A binder for this site on UPF0235 protein DGT21_01215, from the Terrabacteria group, has two kinds of chemistry to satisfy. Strands and loops rich in arginine, lysine and glutamate lie beside a nonpolar patch of tryptophan and helix-borne leucines. The binder here is an antibody Fv. Nothing has been tested at the bench: all structures and effects on binding come from a model.

Target sequence: MAAIRLPLRVTPKASRDEIIGWRNERLAVKVTAPPVEGAANEAVIKLLSKTLKLRASDLSIVSGHNSRDKVIAIDGCDMGQLREKLARALES

Starting design: VH: QVQLQQSGAELSKPGASVKMSCKASGYSSSDDEIHWIKQRPGQGLEWIGYIDHGEGETEYNQNFKDKATLTADKSSSTAYMELSSLTSEDSAVYYCARTLNRIRYWGQGTTLTVSS VL: DIQLTQSPSSLAVSAGDNVTMSCKSSQSLLSSQININLLAWYQQKPGQSPKLLIYWADNRDSGVPDRFTGSGSGTDFTLTISRVQVEDLAIYYCHQTFSGTTFGGGTKLEIK

This is the structural model for those sequences.
């Protein structure tokens, strides 16, 4: 099964970790971690894993390791399941 | 509860500038993104832009790039919008709105009247 | 720029009627990455701030009555209100976040 590619726009040094919503063809997310290599990336993986109820091992950054515009590969769910998980996350 | 409290009504003259505020309060919220929306009497909603408290990122509707300036004070959880070179076309109610997953939380609006 | 065109600009109906209003986009609002339409519907009652009704074209926000239904995809979207009630008197706006942010011109609903 091919991994899903989820484009993100990441804002570091935010007030809290949060999935904001879909904007400009990217999922906008905020993390409290500083914009240093590794810290923001780790925070993004944790946020997505917790919020979407996915295993961290099923998530990887495949583009934009040093950029606010990142692409995350997601294993372990299909597009319909991902859409439902995002809808539930954005309702809270 | 998230609440957005906007500054009071403004009466200004053509050619002047005005700065209005939007203060976020409440338990749940990030104050990270404040959107500003214009509504002239009897008219629809126009998005002006947003400001992000994190690194102060802004995005503007092209029609408002030369009219509006968005700033924020993170320590007071207050966003500001300054409107310059006022004309009668700027008379409107201005809303701030906060994104928490969606644009769901709106301030009460600030009425600006520009008259000679 | 993405333009949103709402029709009709106004309509008047009796309580209990079903109504349908349209929002048409100059460009597709369907995100191909996750197959989601980035269109929302807002209700603005007289003297009040707008209130979110529908997001992603067909998902009701929490607390919105099920008589409000969003549908459509791509460039053509519809808001349907079944068994319209007096408190539904409002202007209804569509809103897109696919590229930038824009609102439609609104549809005013009046109850006879």
């Amino acid at each position: 099964m091919a991994a899903i590619r989820l484009p993100l726009r990441v804002t570091p040094k935010a007030s809290r970790d949060e999935i904001i919503g879909w904007r400009n063809e990217r999922l906008a997310v905020k993390v409290t971690a500083p914009p240093v290599e590794g810290a923001a990336n780790e925070a993004v993986i944790k946020l997505l894993s917790k919020t979407l109820k996915l295993r961290a091992s099923d998530l990887s950054i495949v583009s934009g390791h040093n950029s606010r515009d990142k692409v995350i590969a997601i294993d372990g769910c299909d597009m319909g399941q991902l859409r439902e998980k995002l809808a539930r996350a954005l309702e809270s | 509860q998230v609440q957005l409290q906007q500054s009071g009504a403004e009466l200004s003259k053509p050619g002047a500038s005005v700065k209005m505020s939007c203060k976020a309060s409440g338990y749940s919220s990030s104050d990270d993104e404040i959107h500003w929306i214009k509504q002239r009497p009897g008219q629809g909603l126009e998005w002006i832009g947003y400001i992000d408290h994190g690194e102060g990122e802004t995005e503007y509707n092209q029609n408002f790039k030369d009219k509006a300036t968005l700033t924020a004070d993170k320590s007071s959880s207050t966003a500001y919008m300054e409107l310059s070179s006022l004309t009668s076309e700027d008379s409107a109610v201005y809303y701030c709105a906060r994104t928490l997953n969606r644009i769901r939380y709106w301030g009460q609006g600030t009425t600006l009247t520009v008259s000679s | 720029d993405i333009q949103l065109t709402q029709s009709p600009s106004s309509l008047a109906v009796s309580a209990g009627d079903n109504v349908t209003m349209s929002c048409k986009s100059s460009q597709s609002l369907l995100s191909s990455q996750i197959n989601i339409n980035l269109l929302a519907w807002y209700q603005q009652k007289p003297g009040q701030s707008p209130k979110l009704l529908i997001y992603w074209a067909d998902n009701r926000d929490s607390g919105v009555p099920d008589r409000f239904t969003g549908s459509g995809s791509g460039t053509d979207f519809t808001l349907t209100i079944s068994r319209v009630q007096v408190e539904d008197l409002a202007i209804y706006y569509c809103h897109q976040t696919f590229s930038g942010t824009t609102f439609g011109g609104g549809t005013k609903l009046e109850i006879k």

Numbering runs sequentially along each chain. Binder residues are marked heavy or light, and each round starts from the working design, the best so far.

## Round 1

What follows from heavy D32->L / light I34->L, in CDR-H1 and CDR-L1?

Prediction: The variant is predicted to bind worse and is dropped. Beforehand, heavy D32 hydrogen-bonds to target S15 and lies against K30, near the like charge of E18, while light I34 touches target W22 and M79. The variant cannot be placed reliably. Losing the polar heavy-chain contact may be the cost, but neither swap is tested alone.

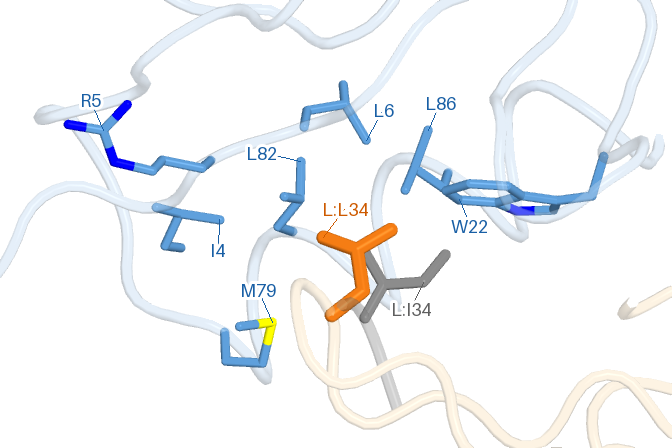
Light I34->L near target W22, M79 and L82, with the old side chain gray, the new one orange and target residues blue. The close-ups each come from a single predicted structure, whose polar contacts are dashed; the text counts only contacts that most of the models share.

## Round 2

Does adding a charge to CDR-L1 with light Q33->E matter?

Prediction: The predicted effect is neutral, so glutamine stays. Either side chain rests on target P7. Elsewhere, gains such as heavy L100 meeting target W22 may offset lost salt bridges to target R68 and R83.

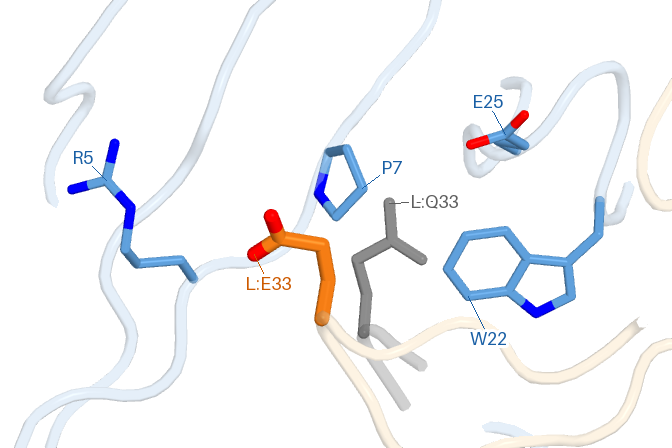
Light Q33->E with target R5, P7, W22 and E25.

## Round 3

How does light R60->H, in CDR-L2, fare?

Prediction: Predicted binding hardly moves, and the swap is not kept. The arginine only grazes target E91 and the histidine finds no lasting partner, suggesting a peripheral position.

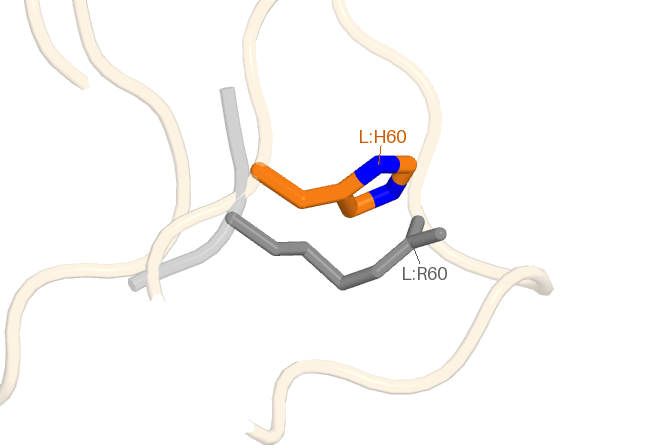
Light R60->H, with no target residue near enough to draw.

## Round 4

What does heavy Y50->W / light I34->Q do in CDR-H2 and CDR-L1?

Prediction: The pair is predicted to impair binding severely and is discarded. Heavy Y50 originally lies against target R23, and light I34 against target W22 and M79. No dependable structure emerges afterward. A larger ring might crowd the arginine, or a polar amide might suit the nonpolar patch poorly.

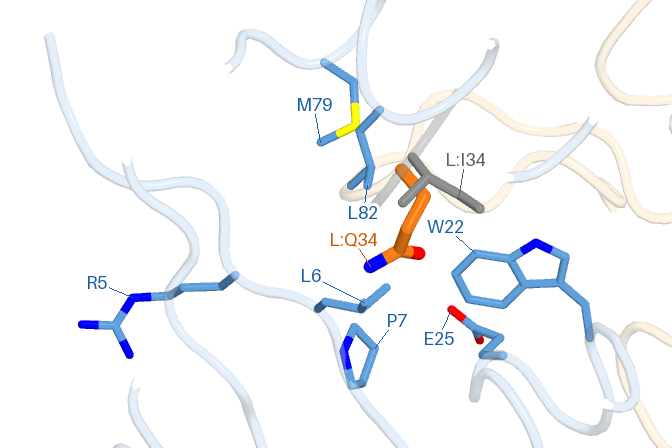
Light I34->Q among target L6, W22, M79 and L82.

## Round 5

What happens when light W56->I removes a ring from CDR-L2?

Prediction: The variant is predicted to bind about as well, and tryptophan remains. Its ring spans target R83, L86, A87 and L90, whereas isoleucine reaches only A87. The hydrogen bond from light Y55 to target E91 also goes. New packing of heavy L100 against target G21 and W22 may compensate.

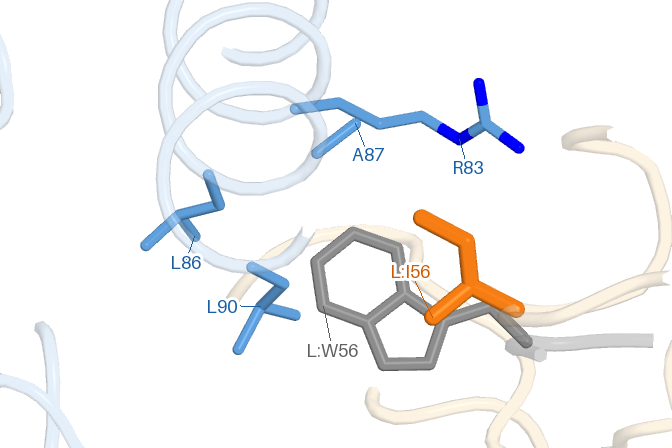
Light W56->I beside target R83, L86, A87 and L90.

## Round 6

How does the framework swap light Y55->F affect binding?

Prediction: The predicted effect is negative, so tyrosine is retained. It touches target E91 and donates a hydrogen bond that phenylalanine cannot make. The hydroxyl may matter, but round 5 loses that bond without penalty, and this variant has no trustworthy structure to settle the cause.

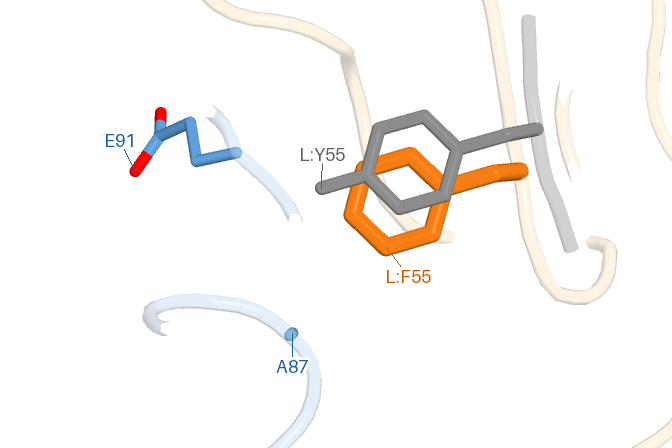
Light Y55->F with target A87 and E91.

## Round 7

What comes of light L38->F in CDR-L1?

Prediction: This swap is predicted to impair binding and is left behind. Leucine sits against target W22. The rigid, bulkier phenyl ring may not fit there, although the variant's placement is too uncertain to show this.

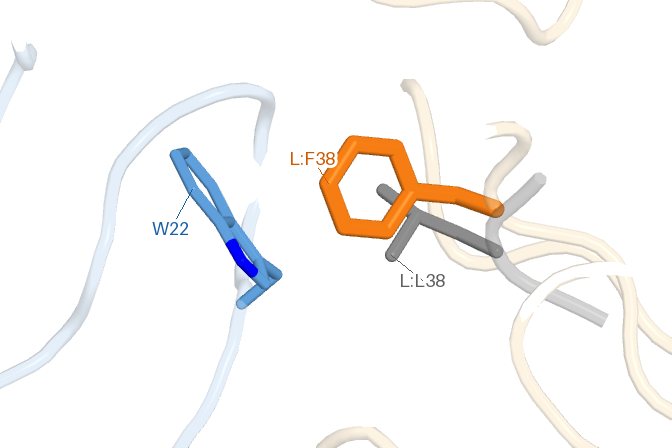
Light L38->F next to target W22.

## Round 8

What does lengthening a CDR-L1 side chain with light S31->Q do?

Prediction: The variant is predicted to bind far better and becomes the working design. Glutamine contacts target W22, as serine does, but its neighbors adjust. Light Q33 reaches target R5, light I34 trades target M79 for L82, and the backbone of light N35 hydrogen-bonds to target R83. The longer side chain plausibly seats the whole loop more snugly.

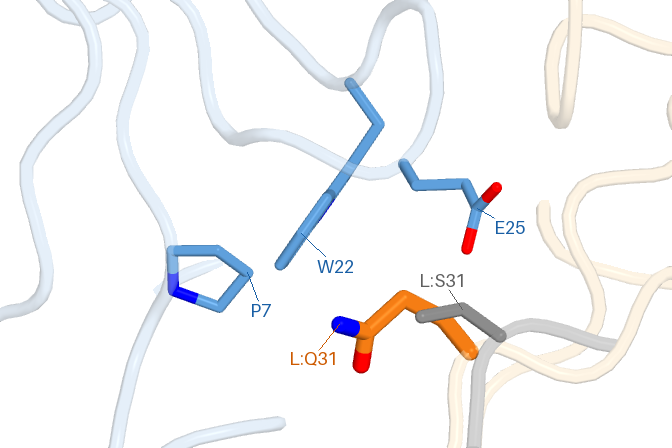
Light S31->Q with target P7, W22 and E25.

## Round 9

How does heavy E55->F, from acid to aromatic in CDR-H2, turn out?

Prediction: Predicted binding is essentially unchanged, and glutamate stays. Both residues touch target T11. Phenylalanine replaces the salt bridge to target R68 with packing against P12 and R68, apparently an even exchange.

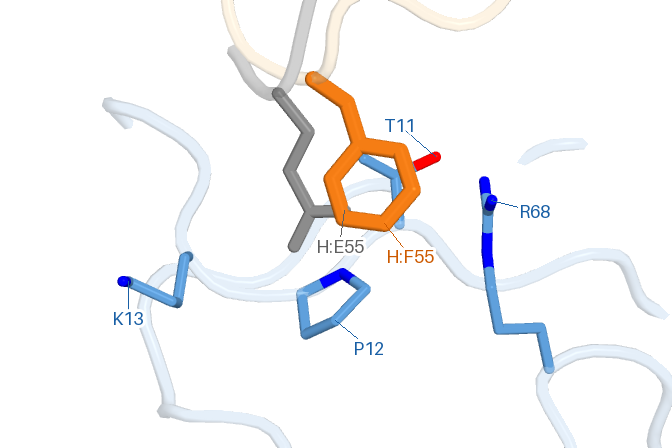
Heavy E55->F near target T11, P12, K13 and R68.

## Round 10

Does light G100->P, in CDR-L3, make a difference?

Prediction: The predicted effect is negligible, so glycine remains. Proline has no backbone NH, and the hydrogen bond to target N24 disappears, as does that from light F98 to target E25. A new bond from light Q31 to the backbone of target E25 may balance these losses.

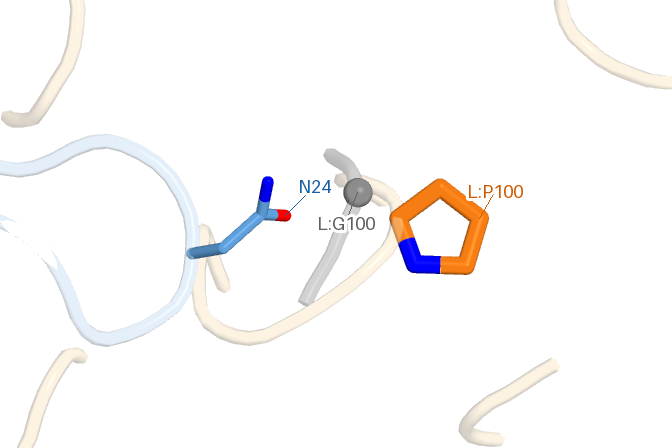
Light G100->P beside target N24.

## Round 11

What results from heavy D31->N / light I34->L, in CDR-H1 and CDR-L1?

Prediction: Together they are predicted to improve binding, and both are carried forward. Heavy N31 gives up aspartate's salt bridge to target R16 but hydrogen-bonds to the backbone of S15 and R16, something an amide donor is well suited to. Light L34 keeps target W22 and L82, adds L6, and bonds through its backbone to R83. Neither earns sole credit, though leucine's presence here casts suspicion on heavy D32->L in round 1.

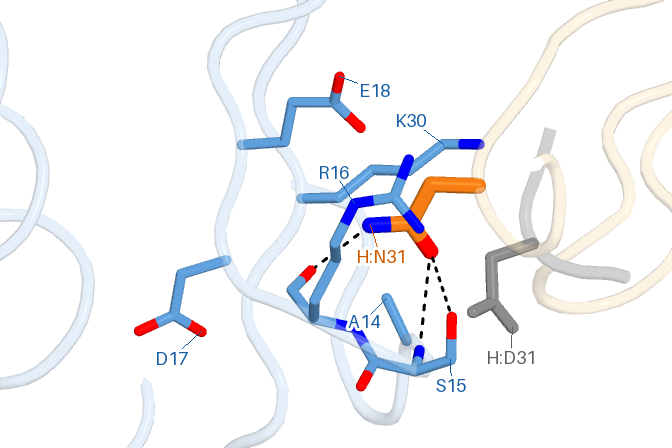
Heavy D31->N with target S15, R16, E18 and K30.

## Round 12

What is the effect of heavy N101->D in CDR-H3?

Prediction: The predicted effect is positive, and the swap joins the working design. Asparagine bonds to the backbone of target I20, L90 and S92, whereas aspartate lies against G21 and W22. Heavy R102 moves its hydrogen bond from the backbone of target L90 to that of I20, and heavy R104 takes over at L90. The gain may reflect this rearrangement, since the aspartate forms no salt bridge with the target.

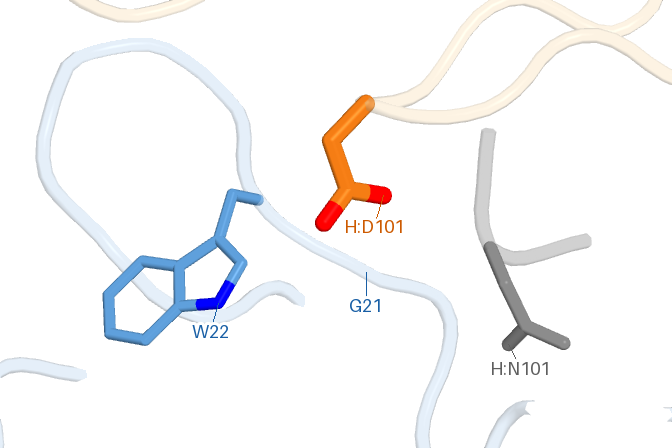
Heavy N101->D near target G21 and W22, with the old binder laid onto the new pose.

## Round 13

Where does heavy E55->D / heavy D101->M, in CDR-H2 and CDR-H3, lead?

Prediction: This variant is predicted to bind worse, and neither swap is kept. The shorter heavy D55 loses the salt bridge to target R68 and only brushes T11. Methionine retains target G21 and W22 and adds L90, but heavy N31 loses hydrogen bonds to target S15, R16 and E18. Because round 9 tolerates losing the bridge, that loss alone may not explain the result.

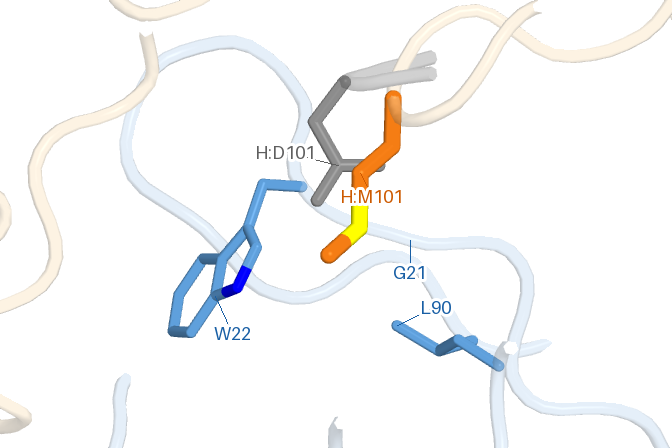
Heavy D101->M with target G21, W22 and L90.

## Round 14

How does light Q33->E behave in the current CDR-L1?

Prediction: The variant is predicted to bind much the same, so glutamine stays. Glutamate preserves the packing against target R5 and P7 and adds a hydrogen bond to the R5 backbone, with no evident benefit.

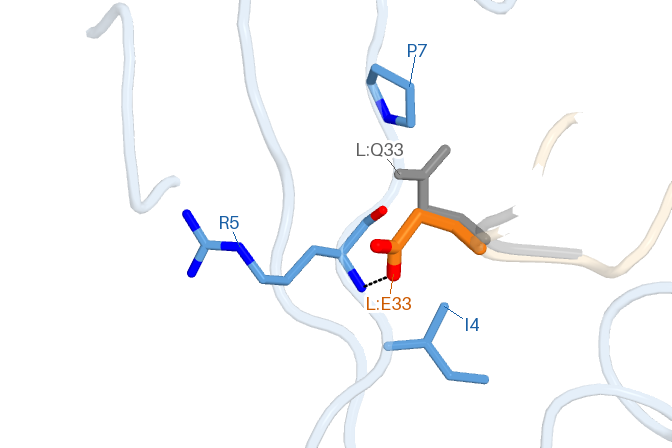
Light Q33->E beside target I4, R5 and P7.

## Round 15

What happens with heavy D52->Y / heavy R102->Y, in CDR-H2 and CDR-H3?

Prediction: The pair is predicted to impair binding and is set aside. Heavy Y52 exchanges the salt bridge to target K30 for packing there and a hydrogen bond to E18. Heavy Y102 bonds to the backbone of target A87, leaving I20 and L90. The binder shifts: heavy E55 picks up target K30, while heavy S30 and N31 lose bonds to the target's S15 and R16 loop. Either ring could cause this displacement.

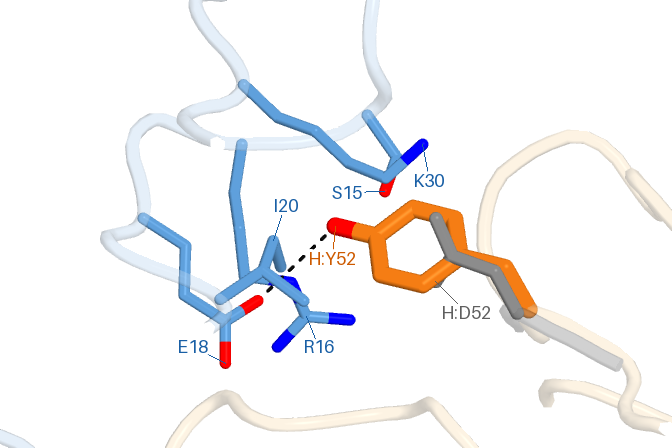
Heavy D52->Y near target S15, E18 and K30, with the old binder laid onto the new pose.

## What this target wants

The best design carries heavy D31->N / heavy N101->D / light S31->Q / light I34->L and is predicted to bind far better than the start, with a confidently modelled interface.

Final design: VH: QVQLQQSGAELSKPGASVKMSCKASGYSSSNDEIHWIKQRPGQGLEWIGYIDHGEGETEYNQNFKDKATLTADKSSSTAYMELSSLTSEDSAVYYCARTLDRIRYWGQGTTLTVSS VL: DIQLTQSPSSLAVSAGDNVTMSCKSSQSLLQSQLNINLLAWYQQKPGQSPKLLIYWADNRDSGVPDRFTGSGSGTDFTLTISRVQVEDLAIYYCHQTFSGTTFGGGTKLEIK

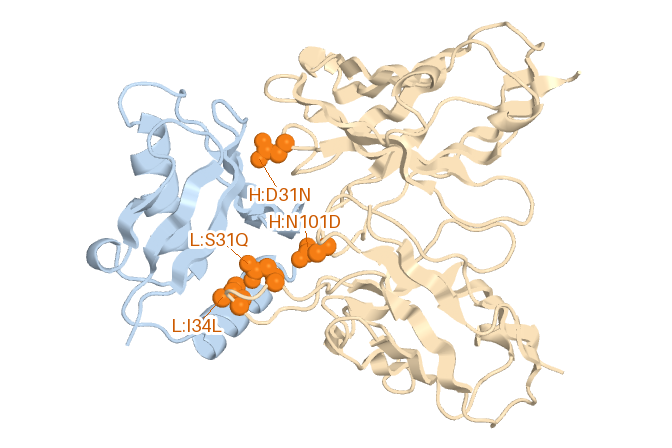
The final complex, with the target pale blue, the binder pale orange and side chains that differ from the start as orange spheres.

The predictions favor surrounding target W22 with glutamine at light 31, aliphatic side chains at light 34, 36 and 38, and aspartate at heavy 101. On the polar side, the best design pairs heavy E33, D52 and E57 with target R23, K30 and R9 respectively, and heavy E55 and E57 with target R68. Heavy N31, R102 and R104 supply hydrogen bonds to the target's backbone.

Light 33, 56, 60 and 100 tolerate the swaps tried, as heavy 55 tolerates phenylalanine, without predicted gain. The predictions disfavor phenylalanine at light 38 or 55. They also caution against glutamine at light 34 and against heavy L32, W50, Y52, D55, M101 and Y102, although that evidence comes only from paired swaps.